Nanobody substitutions against a CHAD domain-containing protein

Target, a CHAD domain-containing protein from the Pseudomonas syringae group: MQQRQGMLRGLRKTIEKRMDKQWSKLRVAIAEPGHDRHDLRLLIKRVRYAAEAYPELSHQPKNMQARLKAAQGELGDWHDHLQWLAQAAEQPDLAPCIAGWQIGIVRAERKAEASLKRLAKACF

Starting nanobody, numbered sequentially along the chain: EVQLVESGGGLVQAGGSLRLSCAASGSTLGYIQMGWYRQAPGKQRVVVASIWLSGITLYSNSVKGRFTISRDNAKNTVYLQMNSLKPEDTAVYYCWLRDFLKGDYWGQGTQVTVSS

Folding the sequences together gives this model.
């Protein structure tokens, strides 16, 4: 009985260390001026999946999952606008959409920044 | 094709200021970010500051509060105002632009030397 409990405590500690490492990576990446926001979205996804896989081991602040989801969604919307503008650069038929998509990408960048700030604040 | 033309480097005493400029030529429909990297002797090239199309700015911790990145969209030019310079800021400073179609473009670099 005690040896099984000691083994479970050791496993829990290992999983918690992994989760802390992923959080540290995310915190650094949010602050990095040259970060690739596609890579940032993938890192947020990894942090989310780890917390979802081990919910009882997650020591996340209240609302952390919602902030991770919001940040992932807003970075996804920003990335979609980049793809639309890339298509417009290749297809003349899409030229009338460029002005609207340029306005949309500026809005999406600001929403993504706001979501990342909320996420970074929760990590403190 | 995008070309980056840098200016403003030089020699300055510690505590002094310099302003770097980088003009981007060519179409800007596709770029998303501009900024500055630096490479100190014997070290890796590292990011200093960036500015997004929306005007959002990001700074490395080592320059936060001392350096200010800005841009003039009409001129496709990015600026780096460097205040309170320290000897550890001595490096080659590279202008950088990320285009969403064609990837990253780099300037030739401009030397900044901060004497004690």
């Amino acid at each position: 009985m005690q040896q099984r409990q000691g083994m479970l405590r050791g496993l829990r500690k290992t999983i918690e260390k992994r989760m802390d490492k992923q959080w540290s990576k995310l915190r650094v990446a949010i602050a990095e001026p040259g970060h690739d926001r596609h890579d940032l979205r993938l890192l947020i996804k990894r942090v989310r999946y780890a917390a979802e896989a081990y919910p009882e081991l997650s020591h996340q602040p209240k609302n952390m999952q919602a902030r991770l989801k919001a940040a992932q969604g807003e970075l996804g919307d920003w990335h979609d606008h980049l793809q639309w503008l890339a298509q417009a650069a290749e297809q003349p038929d899409l030229a009338p959409c460029i002005a609207g998509w340029q306005i949309g990408i500026v809005r999406a960048e600001r929403k993504a920044e706001a979501s990342l700030k909320r996420l970074a604040k929760a990590c403190f | 094709e995008v070309q980056l033309v840098e200016s403003g480097g030089g020699l300055v005493q510690a505590g002094g200021s310099l302003r770097l400029s980088c003009a981007a030529s060519g179409s800007t429909l596709g770029y998303i970010q501009m900024g500055w990297y630096r490479q100190a002797p014997g070290k890796q090239r590292v990011v200093v500051a960036s500015i997004w199309l929306s005007g959002i700015t990001l700074y490395s911790n080592s320059v936060k509060g001392r350096f200010t990145i800005s841009r003039d969209n009409a001129k496709n030019t990015v600026y780096l105002q460097m205040n309170s310079l320290k000897p550890e800021d001595t490096a080659v400073y590279y202008c950088w632009l990320r285009d969403f179609l064609k990837g990253d473009y780099w300037g030739q670099g401009t030397q900044v030397t901060v004497s004690s």

All structures and changes in binding here are computed predictions, not measurements.

The starting nanobody is the first template. In L29I+S50L, CDR1 residue L29 gives up its place against target Q102, and CDR2 residue S50 its hydrogen bond to the backbone of target P33. Is this design worse at binding than the template?

Prediction: Yes, far worse, with no reliable binding arrangement. Leucine's side chain cannot hydrogen-bond as serine's does, which may matter, though either substitution could be responsible.

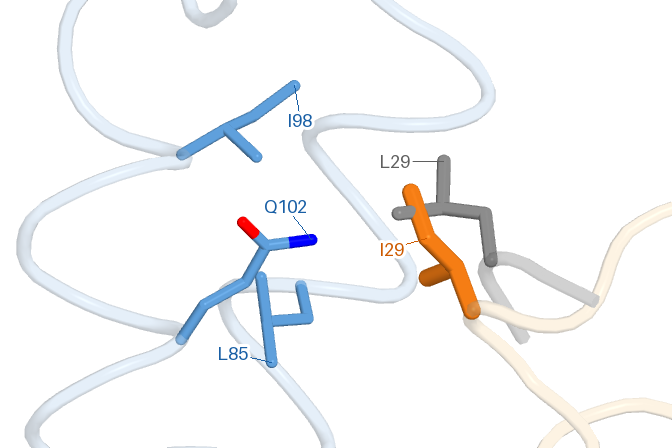
L29I near target L85, I98 and Q102, with the old side chain gray, the new one orange and target residues blue. Throughout, dashed lines are the polar contacts of just the one model drawn; the text follows the consensus of the predictions, so the two can differ.

S50W+S54W+Y59V changes three CDR2 residues. S50 bonds to target P33, S54 touches target V106 and hydrogen-bonds to E109, and Y59 grazes target A31 and P33. Where does it land relative to the template?

Prediction: Far below it, with its position on the target uncertain. Two tryptophans probably crowd spaces that fit serines.

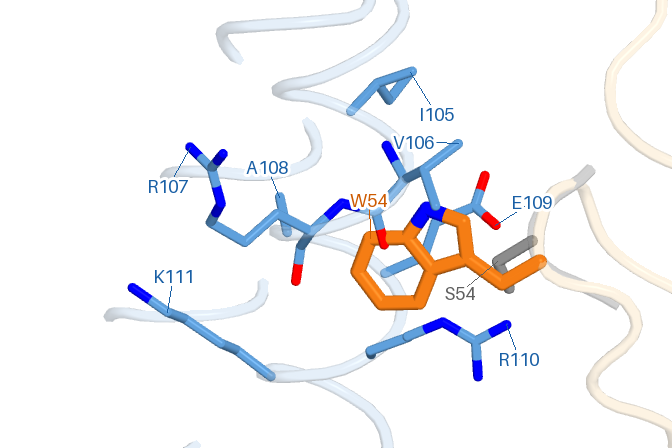
S54W laid onto the template's pose, near target V106, E109 and R110.

S54Y alone replaces the serine that bonds to target E109 through both side chain and backbone. Is this a stronger binder than the template, or a weaker one?

Prediction: A much weaker one, and it cannot be placed with confidence. Tyrosine keeps a hydroxyl, but its ring likely holds the loop away from the target helix.

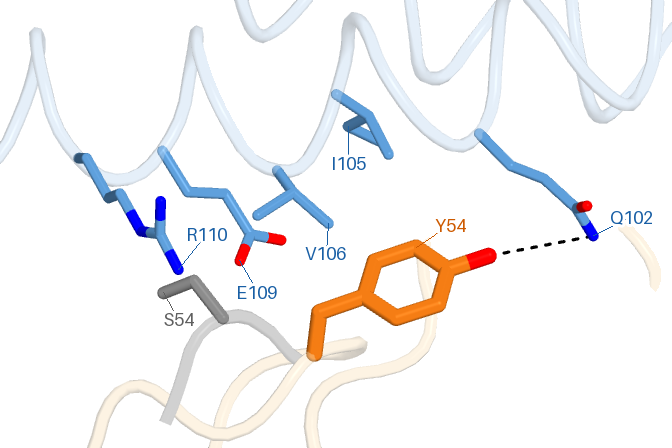
S54Y near target V106, E109 and R110.

S54H+Y59H puts histidines where the binder meets target V106 and E109 and where it brushes target P33. Does it bind worse than the template?

Prediction: Yes, far worse, again without a dependable pose. Even this smaller ring may be too much for position 54, although Y59H could contribute.

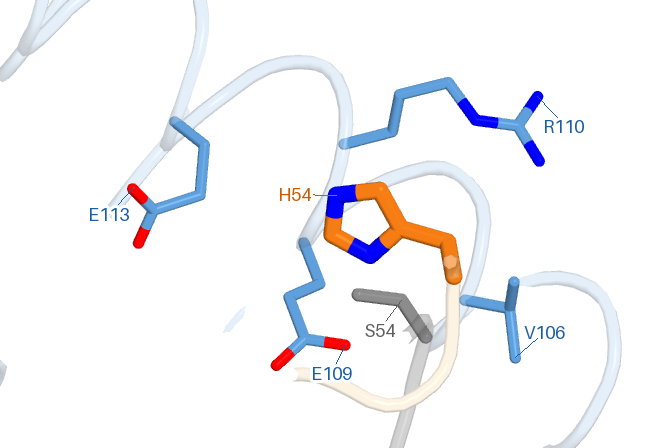
S54H near target V106, E109, R110 and E113.

W52Y+S54N+Y59F alters the same two sites along with CDR2 residue W52, which lies against target R37, W78 and E109. Where does it fall relative to the template?

Prediction: Far below it, and no clear binding mode emerges. Asparagine is polar but larger than serine, so crowding at 54 remains plausible, though the three effects cannot be separated.

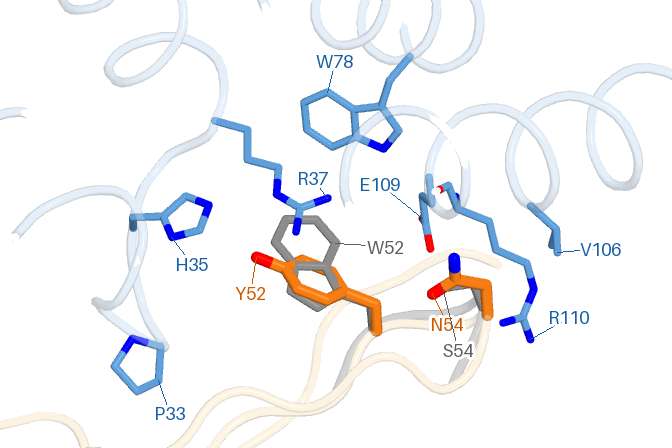
W52Y and S54N laid onto the template's pose, near target R37, W78 and E109.

L29R+I32L changes CDR1, where L29 touches target Q102 and I32 rests on target W78 and L82. Is it a stronger binder or a weaker one?

Prediction: Neither; it binds about equally, and the template stays. R29 reaches target A89, L32 meets target L82 and I105, and binder L53 picks up target V106. The new packing seems simply to replace the old.

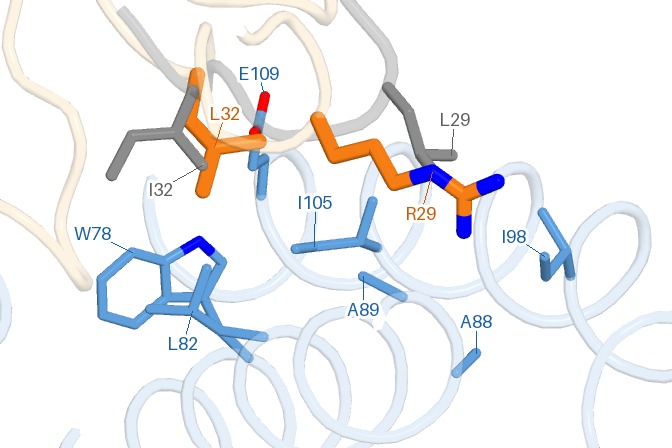
L29R and I32L near target W78, L82, A89 and I105.

L58K puts a positive charge on a CDR2 residue that leans on target P33. Is it worse at binding than the template?

Prediction: No, it is better, and it becomes the template. K58 keeps P33, adds target H35 and forms a salt bridge with target E113, while binder R98 gains a hydrogen bond to the H35 backbone. Lysine likely suits this spot because its carbon chain packs on the loop while its charged tip reaches the helix.

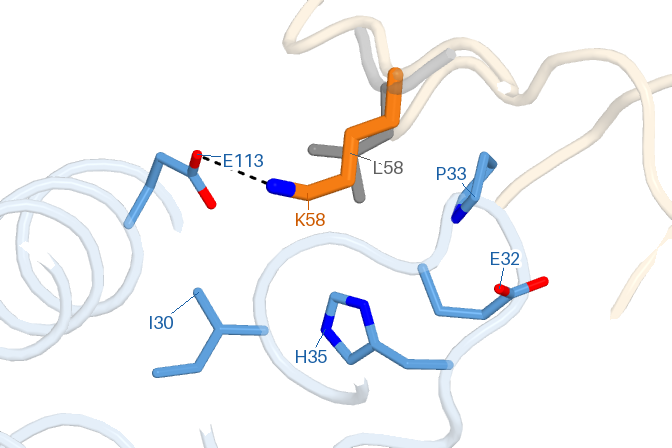
L58K near target P33, H35 and E113.

S50N+R98Y+F100Y extends into CDR3. S50 bonds to target P33, R98 bonds to the backbone of target G34 and H35, and F100 sits against target H79, L82, Q83 and A86. Where does it land?

Prediction: Below the template. N50 keeps its bond, but Y98 makes no lasting contact, Y100 shifts to target L82 and L85, and binder K58 leaves H35. A looser hold on the target loop is a plausible cause.

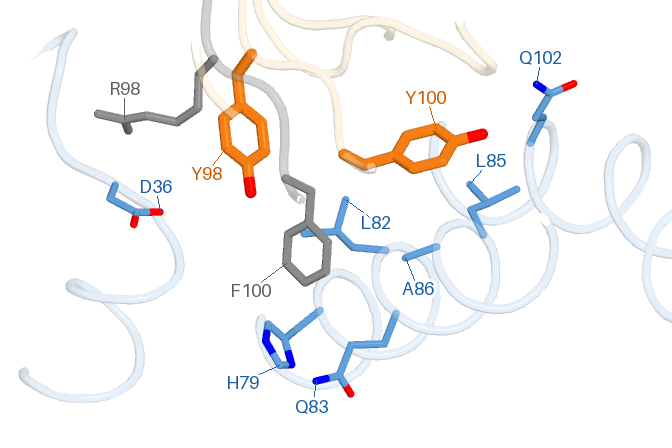
R98Y and F100Y near target D36, L82, L85 and A86.

K58N replaces the lysine that touches target P33 and H35 and pairs with E113. Is the result a stronger binder or a weaker one?

Prediction: A weaker one. N58 retains only P33, and although binder S50 now packs there too, R98 loses its bond to H35. A short, neutral amide apparently cannot substitute for lysine's reach and charge.

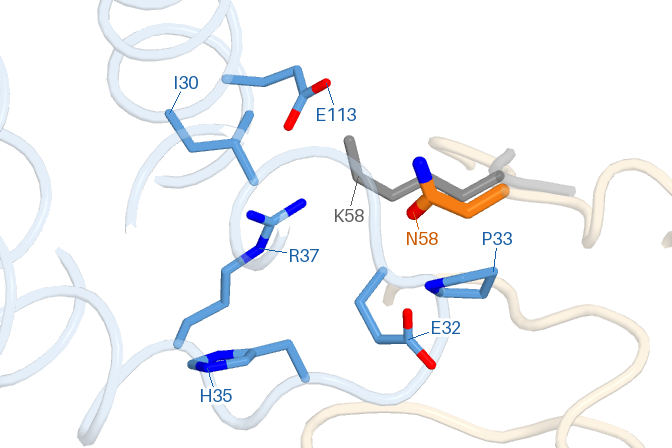
K58N near target P33, H35 and E113.

W52D+L53V+L101I changes W52, against target R37, W78 and E109; L53, against target V106; and CDR3 residue L101, against target A86. Is it worse at binding than the template?

Prediction: Yes, far worse, with no trustworthy placement. Aspartate could be repelled by target E109, but the other substitutions may share the blame.

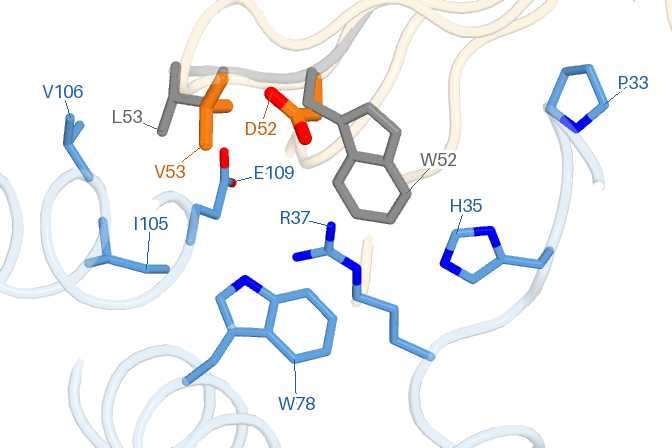
W52D and L53V laid onto the template's pose, near target R37, W78, V106 and E109.

Y59F removes the hydroxyl from a binder residue that only skims target P33. Where does it stand relative to the template?

Prediction: On par, so the template is kept. F59 is equally peripheral, and binder S54 adds a contact with target V106. The hydroxyl seems to contribute little.

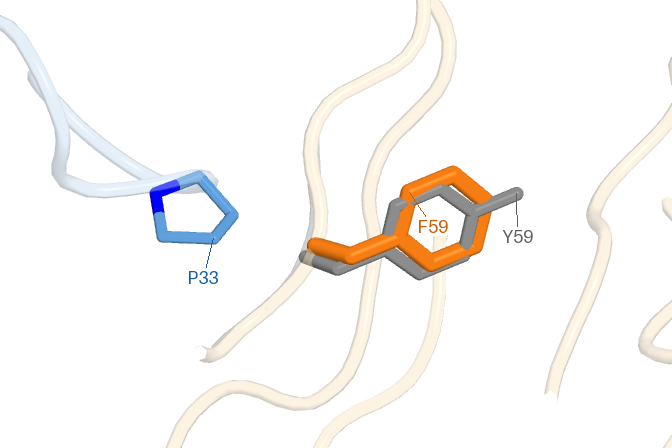
Y59F near target P33.

L29F+S54Y+R98K touches all three CDRs. In this template L29 contacts target L85, A89 and I98, S54 bonds to target E109 and R110, and R98 bonds to target G34 and H35. Is it stronger or weaker?

Prediction: Much weaker, and the model cannot settle on a pose. S54Y had this effect alone, so the result says little about the other two substitutions.

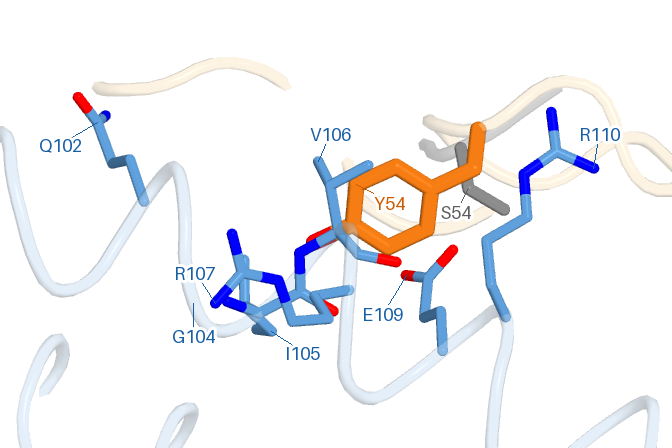
S54Y laid onto the template's pose, near target V106, E109 and R110.

S54G+G55N+I56L rewrites the tip of CDR2. S54 bonds to target E109 and R110, G55 has no regular contact, and I56 lies against target E113. Does it bind worse than the template?

Prediction: No, it is about equivalent, and the template stands. G54 keeps a backbone bond to E109, N55 grazes that residue as binder W52 leaves it, and L56 still meets E113. Small size thus appears to matter more at 54 than the hydroxyl does.

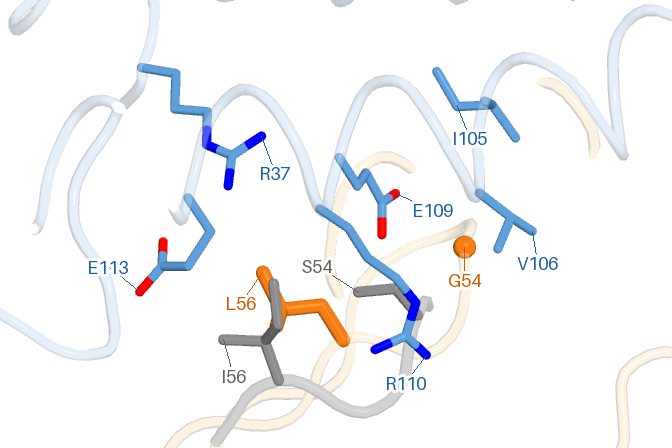
S54G and I56L near target E109, R110 and E113.

I56H+K58V changes two binder residues that meet target E113, I56 by packing and K58 by a salt bridge. Where does it land relative to the template?

Prediction: Below it. H56 packs against E113 and hydrogen-bonds to it, but V58 touches only target P33, and binder S54 loses its backbone bond to target R110. The new hydrogen bond probably cannot make up for the missing lysine.

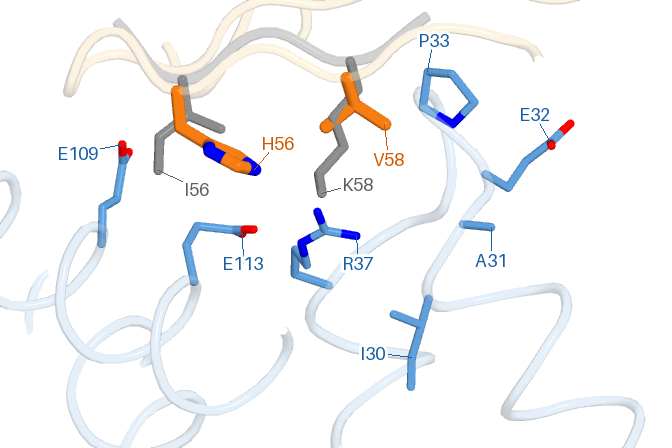
I56H and K58V near target P33, E109 and E113.

G30L+W52G adds a side chain in CDR1, where G30 scarcely reaches target L82, and removes the tryptophan lying against target R37, W78 and E109. Is this a stronger binder or a weaker one?

Prediction: A stronger one, and both substitutions enter the template. L30 packs against target L82 and L85, while G52 only brushes E109. Binder Q33 gains a bond to the backbone of target H35 and S54 meets target V106, though L29 leaves target A89 and I98. Leucine may cover a hydrophobic patch while glycine lets CDR2 settle, but neither is tested alone.

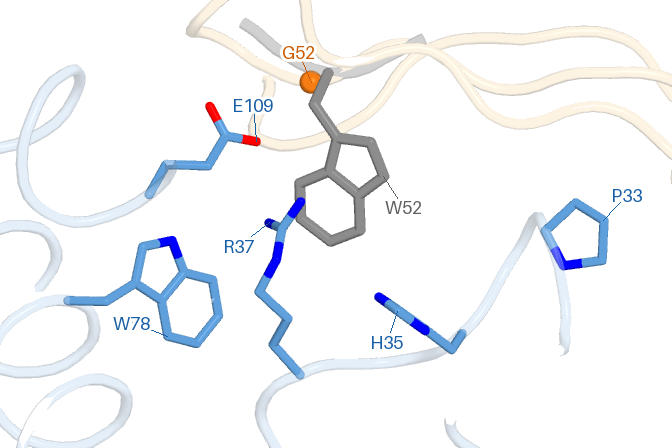
W52G near target R37, W78 and E109.

S54L+L101S replaces S54, which nestles against target V106, E109 and R110, and L101, which touches target A86. Is it worse at binding than the template?

Prediction: Yes, far worse, with no convincing bound structure. Leucine fits the pattern of larger residues faring poorly at 54, though L101S may also contribute.

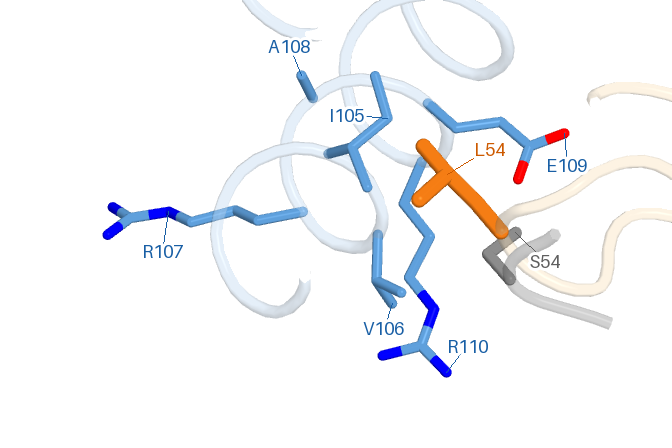
S54L laid onto the template's pose, near target V106, E109 and R110.

Y31I+I32T+L101P changes Y31, which has no stable contact; I32, which rests on target W78 and L82; and L101, which touches target A86. Where does it fall relative to the template?

Prediction: Above it, and all three are carried forward. I31 and P101 make no consistent contact, T32 only grazes target R37, L82 and E109, and binder L29 takes over A86. The contacts do not explain the gain, which might come from loop shape.

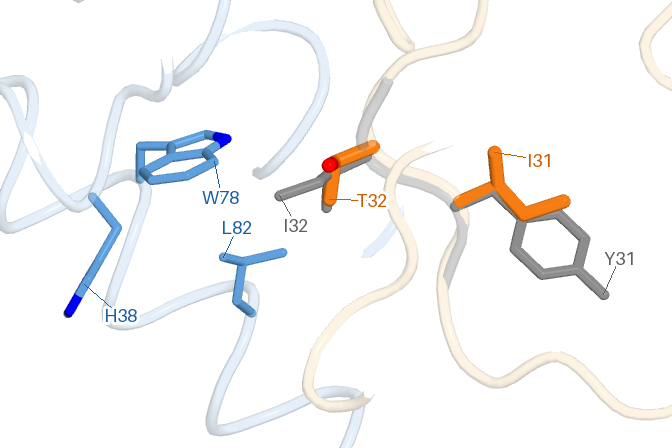
Y31I and I32T near target H38, W78 and L82.

R98H+F100L alters CDR3. R98 now pairs with target D36 as well as bonding to the G34 and H35 backbone, and F100 covers target L82, Q83 and A86. Is it stronger or weaker than the template?

Prediction: Much weaker. H98 has no sustained contact and L100 shifts to target L82 and L85. Binder L53 gains target V106, but L29 and L30 lose their packing. Histidine probably lacks the reach and charge for D36, and L100 may displace L30.

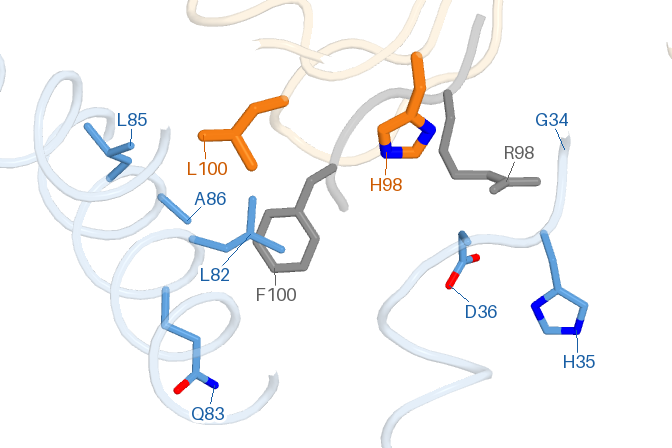
R98H and F100L near target H35, D36, L82 and L85.

S54R+K58A replaces the serine bonded to target E109 and R110 and the lysine paired with target E113. Does it bind worse than the template?

Prediction: Yes, far worse, with no credible pose. Arginine is likely too bulky despite the nearby glutamate, and alanine cannot form the salt bridge.

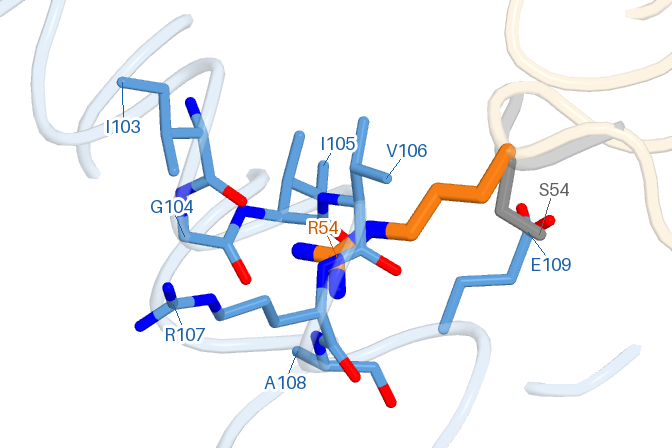
S54R laid onto the template's pose, near target V106, R107 and E109.

The best design overall is G30L+Y31I+I32T+W52G+L58K+L101P. It is predicted to bind far better than the starting nanobody, with moderate confidence in the modelled interface.

Final sequence: EVQLVESGGGLVQAGGSLRLSCAASGSTLLITQMGWYRQAPGKQRVVVASIGLSGITKYSNSVKGRFTISRDNAKNTVYLQMNSLKPEDTAVYYCWLRDFPKGDYWGQGTQVTVSS

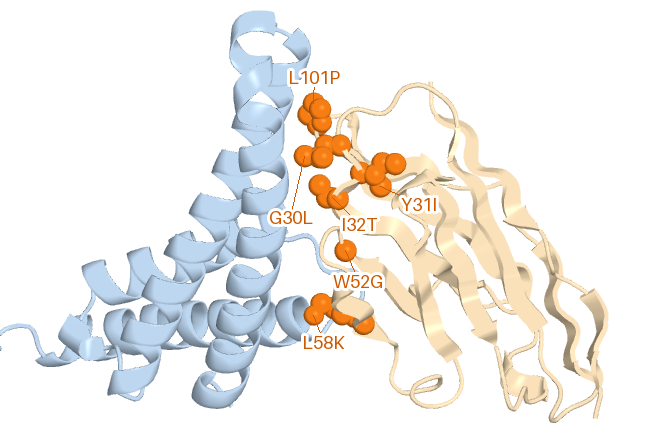
The final complex, with the target pale blue, the binder pale orange and side chains that differ from the start as orange spheres.

Against this target, the predictions favor a binder that holds the P33 to D36 loop and the helices beside it. Long, positive side chains suit binder positions 58 and 98: lysine spans target P33, H35 and E113, while arginine bonds to the loop backbone and pairs with target D36. The evidence is firmer at 58, which was changed alone. Binder Q33 and S50 add polar bonds to the same loop.

On the helices, the predictions favor hydrophobic side chains, with binder L29, L30 and F100 over the patch around target L82, L85 and A86, and binder L53 and I56 against target I105, R110 and E113. Binder position 54 should stay serine or perhaps glycine, close to target E109, whereas position 52 can do without its large ring. They argue against enlarging 54 or giving up the positive charges at 58 and 98 and, less firmly, against bulky hydrophobic residues at 50.